Q: The target is a VRR-NUC domain-containing protein from unclassified Rathayibacter.

Target sequence: MAAIQQVPNLTVAEYNLLRAKQTTEAGLQREVIARAELRRWMSYHTHDSRRSNPGYPDLHLVHPGAGLSLFLELKTHTGRVRPEQRTWIDALRATGHRAYLVRPLDLFEGTVDHLLDPRNAATWPGETA

Starting minibinder sequence: DRFDEARKFIEGAGPAVRRVMEDIYNGAKGLYALKENGRLSKEEYERIFRSLRRMYGFNEDLAELIDMLEEIFQ

Predicted complex (target, then binder):
Amino acid sequence: MAAIQQVPNLTVAEYNLLRAKQTTEAGLQREVIARAELRRWMSYHTHDSRRSNPGYPDLHLVHPGAGLSLFLELKTHTGRVRPEQRTWIDALRATGHRAYLVRPLDLFEGTVDHLLDPRNAATWPGETA
Amino acid sequence: DRFDEARKFIEGAGPAVRRVMEDIYNGAKGLYALKENGRLSKEEYERIFRSLRRMYGFNEDLAELIDMLEEIFQ
Repeated sequence: MAAIQQVPNLTVAEYNLLRAKQTTEAGLQREVIARAELRRWMSYHTHDSRRSNPGYPDLHLVHPGAGLSLFLELKTHTGRVRPEQRTWIDALRATGHRAYLVRPLDLFEGTVDHLLDPRNAATWPGETA
Repeated sequence: DRFDEARKFIEGAGPAVRRVMEDIYNGAKGLYALKENGRLSKEEYERIFRSLRRMYGFNEDLAELIDMLEEIFQ
């Protein structure tokens, strides 16, 4: 009875934003990996990125059945993208790899699931400008 | 509790699919609260459930969960 006081007057968009603001980077990673595994992606993430080249993406996803590879940099809703992270993403893209920045709103609004669907390889949504 | 059947279904699932089920379940509970407060139209939740089926319909357990949850909104 003490009332659920959390979302009485929010729109769907406002609710998704609230969820996004509360999502940690580790939580985002676990959610992305779970959805990738459901779709038969193999995943690699470093537990100690400090021992790798600065800015290298957090996740590398490989779909052997579809012949696909993805590199994902994960950020919290307001997390800053460091220059070395942008450099790696740009370089991976320039060399023909698919590399994207992913934030929690991408999870809640369906962009992550679109990226992970092997059938969408030809119709990738880019990062918004 | 109108969400009890769905919760029991989730508790029976394997660990990997369960995490995705829990996310969908928690999202649906939030959407239901919005609907009860007049902040979610019928068109909006129908669109959301169609999108969920498009994203997860490949998995039989997720498709069933989505059906169970949408029934609550009827």

All structures and outcomes here are computed predictions rather than measurements, and real binding may differ.

Does the binder mutation p.Arg39Ile gain or lose affinity compared with its parent, the starting design?

A: It loses predicted affinity. The binder's loop residue Arg39 rests against target Leu10. Isoleucine might seem a natural partner for leucine, yet the mutant has no reliable placement, so length or polarity may matter here.

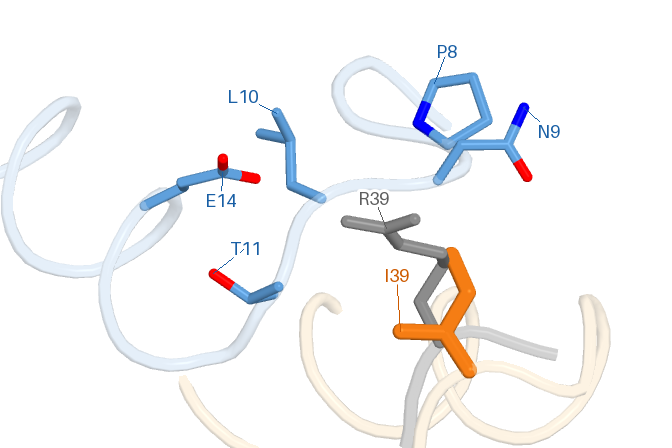
The p.Arg39Ile site, with the old side chain gray, the new one orange, and target residues including Asn9 and Leu10 blue. Only one of the repeated predictions is pictured each time, with dashes for its possible hydrogen bonds; some don't hold up in repeat predictions, and the text doesn't count them.

Q: Is p.Leu31Lys expected to keep, gain or lose binding?

A: It is expected to lose binding. Leu31, on binder helix 2, makes a hydrophobic contact with target Val12. Lysine leaves the docking uncertain, plausibly because a charge suits that nonpolar spot poorly.

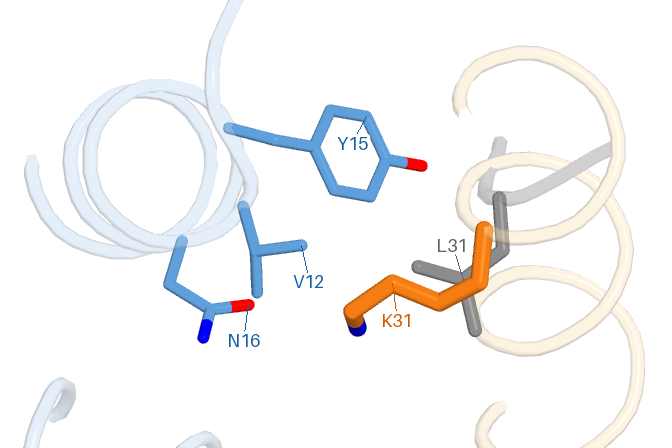
The p.Leu31Lys site beside target Val12, Tyr15 and Asn16.

Q: What do p.Arg39Thr, p.Arg54Lys and p.Phe58Arg together do to the strength of the complex?

A: They weaken the modelled complex, leaving no dependable pose. In the parent, Arg39 meets target Leu10, Arg54 grazes target Arg119, and loop residue Phe58 lies against target Leu38 and Arg39. Replacing that ring with a positive charge near a target arginine could hurt, though its effect is not isolated.

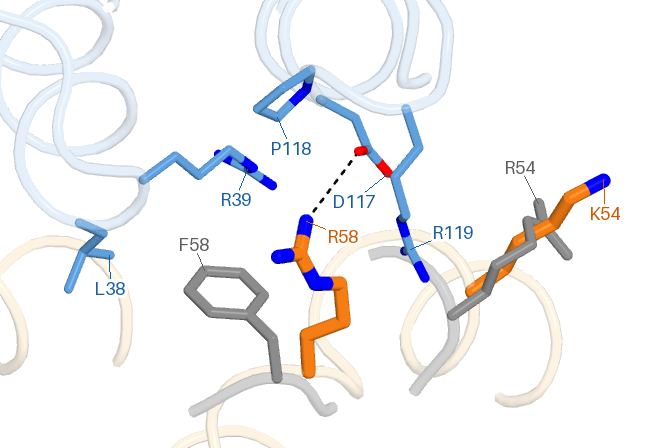
The p.Phe58Arg and p.Arg54Lys sites with target Leu38, Arg39 and Arg119.

Q: Where does the mutant with p.Leu34Arg, p.Leu40Ile and p.Arg54Lys stand relative to the parent?

A: Behind it in predicted binding. Binder Leu34, on helix 2, sits against target Leu10 and Val12, while binder Leu40 and Arg54 only skim the target. The mutant's position is unresolved, perhaps because arginine brings charge into a hydrophobic patch.

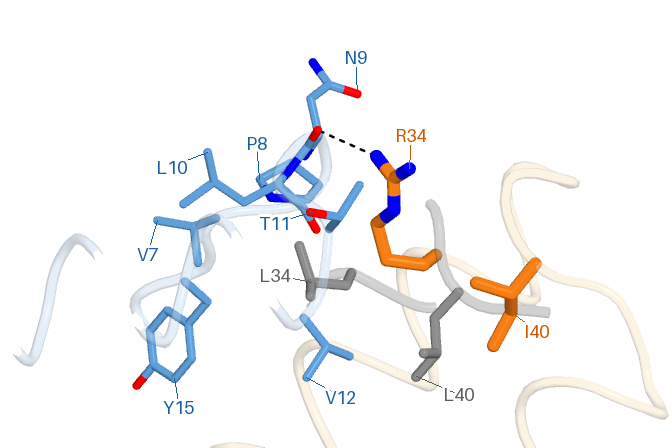
The p.Leu34Arg and p.Leu40Ile sites near target Leu10 and Val12.

Q: In which direction does p.Arg39Glu push binding?

A: Downward, in the prediction. The charge reverses where the binder touches target Leu10, and no convincing arrangement emerges. Isoleucine also loses here, so the cause may be arginine's removal more than the added acid.

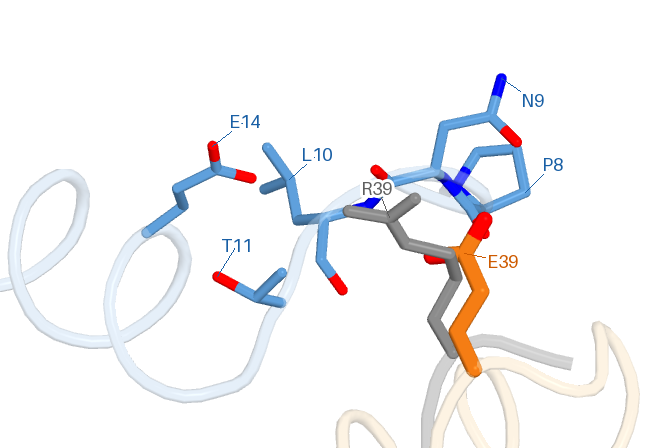
The p.Arg39Glu site with target Asn9, Leu10 and Glu14.

Q: How do p.Asn26Gly, p.Leu34Met and p.Arg39Glu change affinity?

A: They lower computed affinity, and the pose becomes unreliable. Binder Asn26 only brushes target Tyr15, though glycine could loosen helix 2. Methionine keeps the side chain facing target Leu10 and Val12 nonpolar. Since p.Arg39Glu is unfavorable alone, neither companion can be judged.

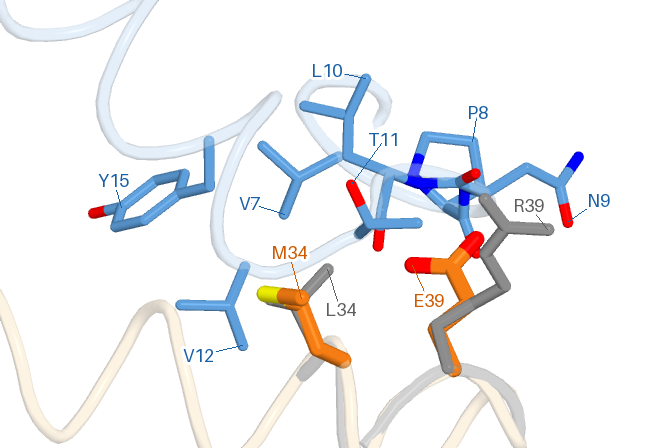
The p.Leu34Met and p.Arg39Glu sites, overlaid on the parent's pose, near target Leu10 and Val12.

Q: Does combining p.Asp23Asn, p.Leu34Phe and p.Ile48Thr gain or lose affinity?

A: It loses predicted affinity, with no trustworthy docking. Binder Asp23 forms salt bridges with target Arg19 and Arg35, which neutral asparagine cannot make. Phenylalanine adds bulk beside target Leu10 and Val12, and threonine makes a marginal contact with that valine more polar. Any of these could contribute.

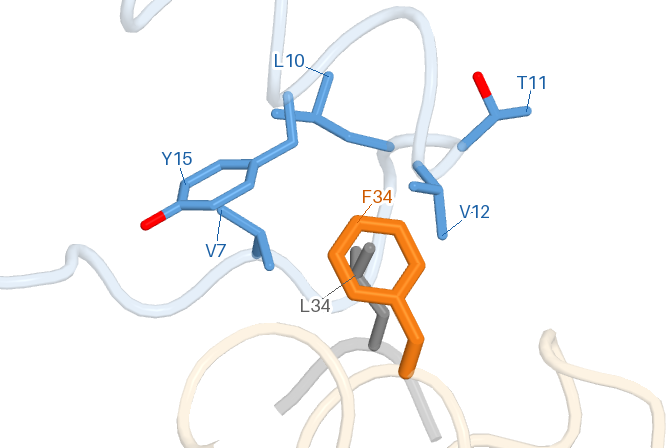
The p.Leu34Phe site among target Val7, Leu10, Val12 and Tyr15.

Q: Should a mutant with p.Asn26His, p.Leu34Lys and p.Ile48Arg keep, gain or lose binding?

A: It is expected to lose binding. Binder Leu34 and, more loosely, Ile48 offer nonpolar surface to target Val12, and both become positively charged. That may explain the uncertain placement, although the histidine near target Tyr15 could also matter.

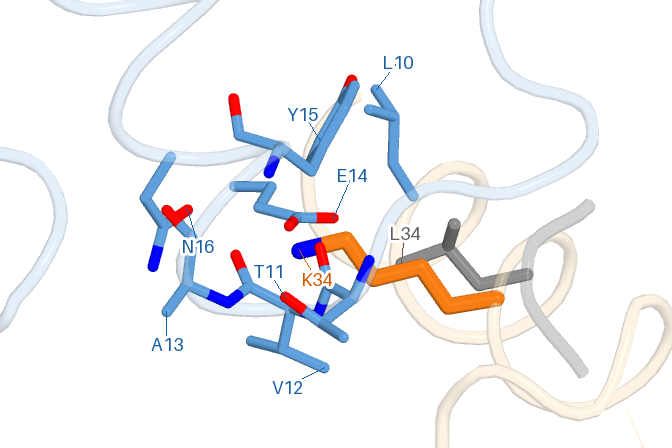
The p.Leu34Lys site, overlaid on the parent's pose, with target Leu10, Val12 and Tyr15.

Q: What do p.Leu34Ser, p.Leu40His and p.Arg54Gln do to the complex?

A: They are predicted to weaken it. Small, polar serine probably cannot cover target Leu10 and Val12 as leucine does. The other mutations alter glancing contacts with target Val12 and Arg119, and no clear pose remains to interpret.

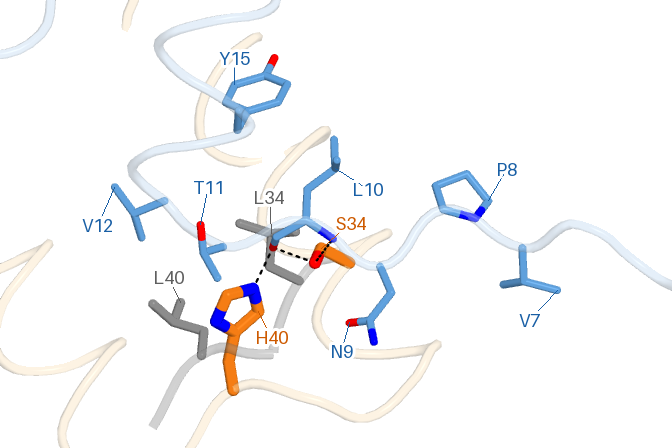
The p.Leu34Ser and p.Leu40His sites near target Leu10, Val12 and Tyr15.

Q: Where do p.Asn37Leu, p.Arg39Thr and p.Phe58Glu leave the binder?

A: Behind the parent in modelled binding, and without a settled pose. Binder Asn37 hydrogen-bonds to the backbone of target Pro8, which a leucine side chain cannot do. Threonine shortens the reach toward target Leu10, and glutamate removes the ring against target Leu38 and Arg39. The starting design remains the parent.

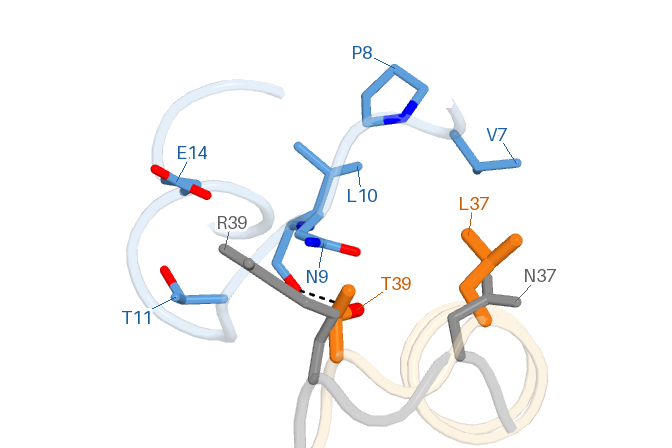
The p.Arg39Thr and p.Asn37Leu sites with target Pro8, Asn9 and Leu10.

Q: In which direction does p.Tyr56Phe push binding?

A: Sharply upward, in the prediction. Tyr56, on binder helix 3, hydrogen-bonds to target Arg35 and Asp113. Phenylalanine gives up those bonds and lies against both residues, while binder Asp23 gains contact with target Glu31. The hydroxyl may cost more to bury than its bonds repay. This mutant becomes the parent.

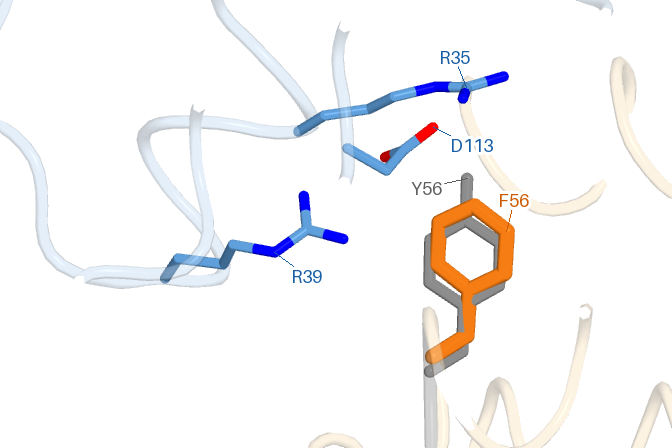
The p.Tyr56Phe site with target Arg35, Arg39 and Asp113.

Q: How do p.Arg39Lys, p.Leu40Ile and p.Phe58Leu change affinity?

A: They greatly lower predicted affinity, and the docking becomes doubtful. In this parent, binder Arg39 hydrogen-bonds to the backbone of target Asn9, binder Leu40 grazes target Val12, and binder Phe58 covers target Leu38 and Arg39. Each swap preserves charge or hydrophobicity, suggesting that exact shape matters somewhere among them.

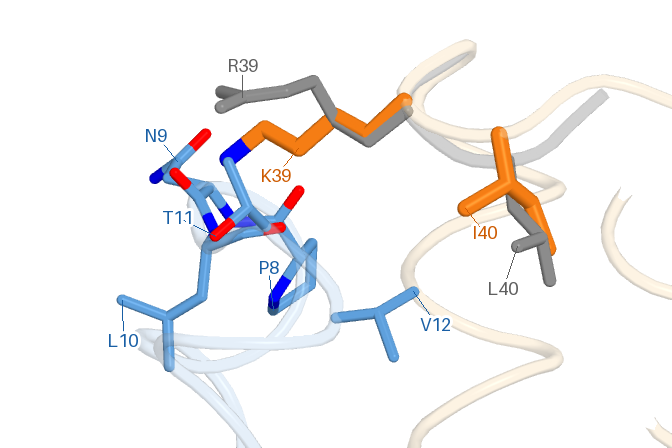
The p.Arg39Lys and p.Leu40Ile sites, overlaid on the parent's pose, near target Asn9 and Val12.

Q: Does the mutant with p.Asp23Gln, p.Leu34Ile and p.Tyr45Trp gain or lose affinity?

A: It gains a great deal of predicted affinity. Binder Gln23 gives up the salt bridges to target Arg19 and Arg35, but touches target Glu31 without aspartate's like charge. Binder Ile34 keeps target Val7 and Pro8 and trades Leu10 and Val12 for Tyr15, which binder Leu31 now also reaches. Binder position 45 makes no steady contact either way. Reduced repulsion and repacking are both plausible causes, and all three mutations carry forward.

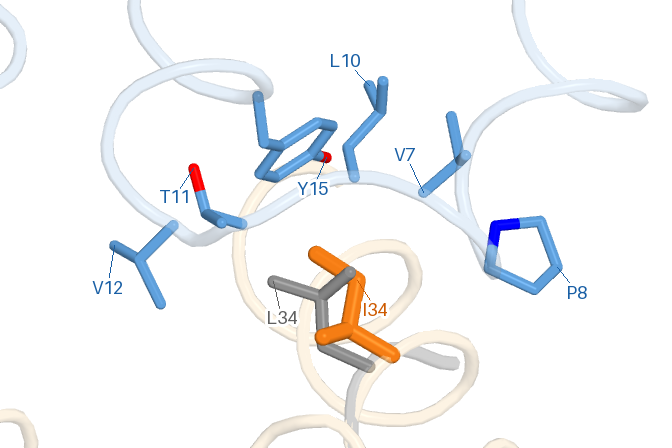
The p.Leu34Ile site with target Val7, Pro8 and Tyr15.

Q: Are p.Leu31Ile, p.Leu40Ala and p.Phe56Trp together expected to keep, gain or lose binding?

A: A large loss is expected. Binder Trp56 adds target Leu38 and Arg39 to its contacts, and binder Ala40 still skims target Val12. However, binder Ile31 loses that valine, which binder Glu44 now touches, and binder Ile34 exchanges target Pro8 for Leu10. The larger ring or the branched Ile31 may disturb the overall fit.

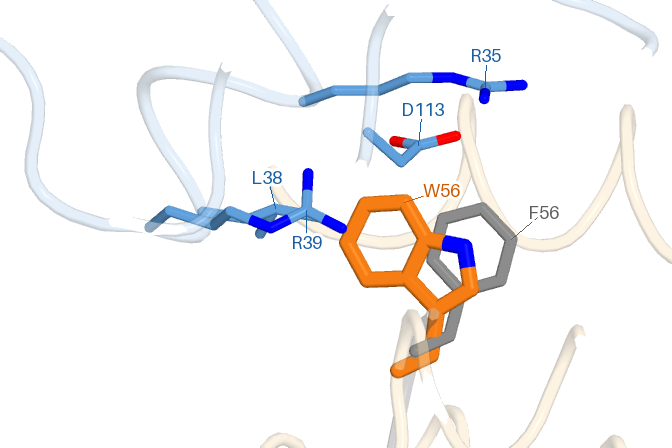
The p.Phe56Trp site with target Arg35, Leu38, Arg39 and Asp113.

Q: What do p.Ala33Leu, p.Met55Arg and p.Glu60Asp do to the strength of the complex?

A: They strengthen the modelled complex. Binder Leu33 reaches target Val7 as well as Pro8. Arg55, on binder helix 3, keeps methionine's contacts and adds a salt bridge to target Asp113 and a hydrogen bond to the backbone of target Leu107. Binder position 60 has no lasting contact before or after. The gains apparently outweigh a new like charge near target Arg35 and a lost salt bridge between binder Arg19 and target Glu31. This mutant becomes the parent.

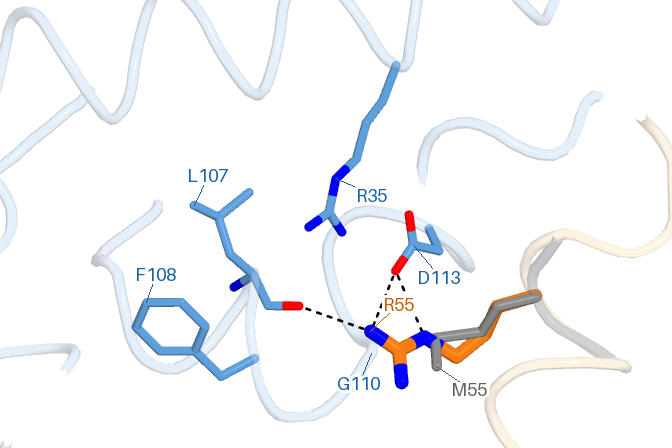
The p.Met55Arg site with target Arg35, Leu107 and Asp113.

Q: Where does p.Arg19Tyr stand relative to that parent?

A: About level in predicted binding, so it is not kept. On binder helix 2, tyrosine lies against target Arg30, Glu31 and Ala34 just as arginine does. Removing the like charge near target Arg30 may be offset by binder Gln23 losing its hydrogen bond to target Arg35 and its contact with target Phe108.

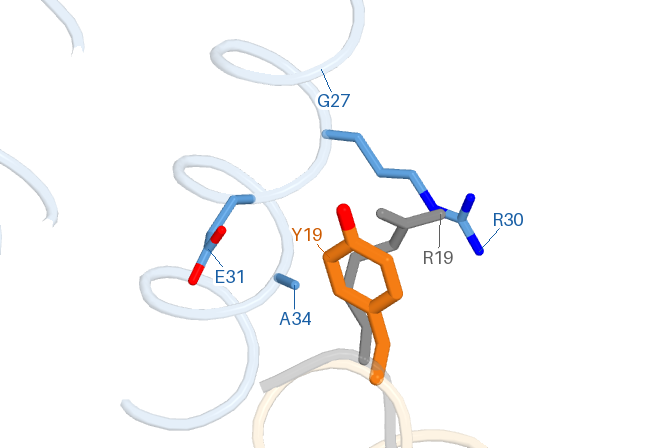
The p.Arg19Tyr site beside target Arg30, Glu31 and Ala34.

Q: In which direction do p.Val17Ala, p.Asn26Asp and p.Arg39His push binding?

A: Computed binding stays about where it is, and the parent is retained. Binder Ala17 has less contact with target Leu38 than valine does, and binder Asp26 keeps its backbone hydrogen bond to target Tyr15. Binder His39 loses the bond to target Asn9, while binder Ile34 picks up target Leu10. Arginine at binder position 39 thus seems replaceable in this setting.

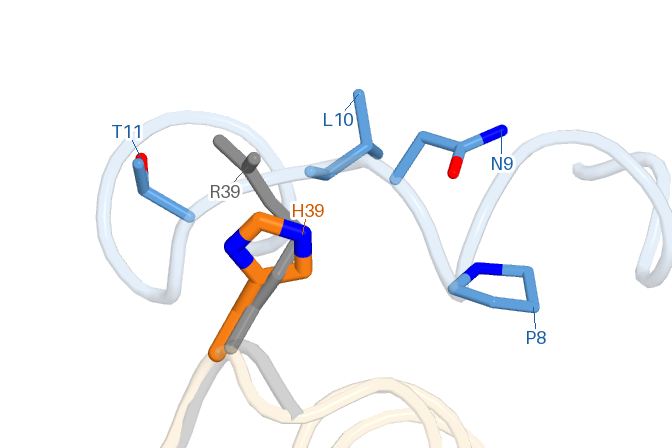
The p.Arg39His site near target Pro8, Asn9 and Leu10.

Q: How does p.Val20Glu change affinity?

A: It lowers predicted affinity. Val20, on binder helix 2, nestles against target Ala34, Arg35 and Leu38. Glutamate forms a salt bridge with that arginine, but loses the alanine and approaches the negative target Glu31. Binder Gln23 also loses its bond to target Arg35. Although polar contacts appear elsewhere, a compact nonpolar group seems to fit better.

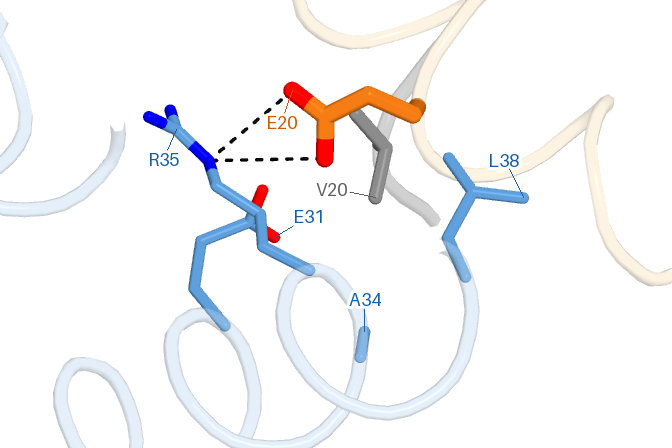
The p.Val20Glu site among target Glu31, Ala34, Arg35 and Leu38.

Q: Does p.Gly30Trp gain or lose affinity?

A: It loses modelled affinity. Gly30, on binder helix 2, only skims target Val7 and Tyr15. Tryptophan presses against that tyrosine and hydrogen-bonds to it, but the backbone at binder Asn26 and Gly27 loses its own bonds to it. Glycine probably leaves room for the tyrosine to approach the helix.

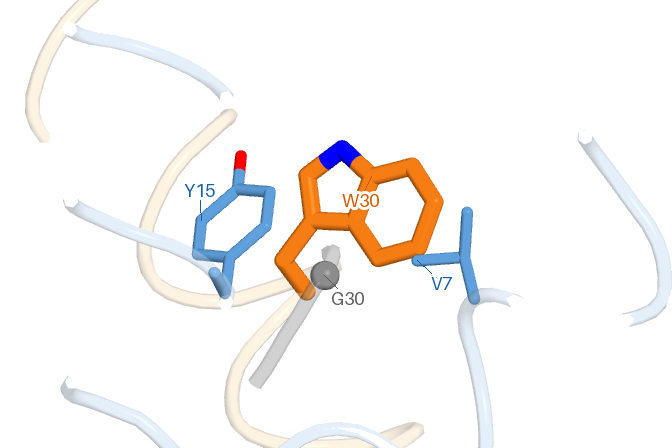
The p.Gly30Trp site with target Val7 and Tyr15.

Q: Which design is best overall?

A: The one carrying p.Asp23Gln, p.Ala33Leu, p.Leu34Ile, p.Tyr45Trp, p.Met55Arg, p.Tyr56Phe and p.Glu60Asp. It is predicted to bind far better than the start, with a confidently modelled interface.

Final sequence: DRFDEARKFIEGAGPAVRRVMEQIYNGAKGLYLIKENGRLSKEEWERIFRSLRRRFGFNDDLAELIDMLEEIFQ

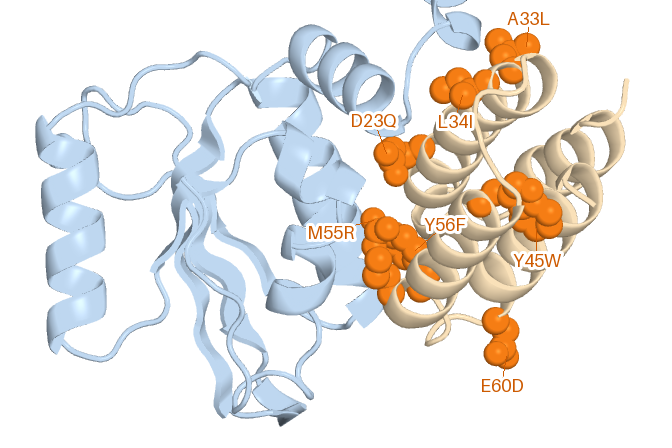
The whole final complex, with the target pale blue, the binder pale orange, and side chains that differ from the start as orange spheres.

Q: What does this target want from a binder?

A: The predictions favor nonpolar packing in two regions. Target Val7, Pro8, Val12 and Tyr15 take binder Leu31, Leu33, Ile34 and Ile48. Binder Gly30 appears to leave space for the tyrosine, and binder Asn37 and Arg39 add hydrogen bonds around target Pro8 and Asn9.

Around target Ala34, Arg35, Leu38 and Arg39, they favor compact Val20 and aromatic Phe56 and Phe58 on the binder, with phenylalanine over tyrosine at 56 the only gain isolated. Neutral binder Gln23 beside target Glu31 and positive binder Arg55 beside target Asp113 also look suitable, though both arrive with other mutations, as do Leu33 and Ile34. Binder positions 17, 19 and 26 appear to tolerate some change.

The predictions argue against lysine at binder position 31, glutamate at 20, tryptophan at 30 and, in the starting design, isoleucine or glutamate at 39. Less directly, they discourage polar or charged residues at 34 and removing the ring at 58. An added salt bridge or a larger side chain is not favored when it displaces contacts that already fit.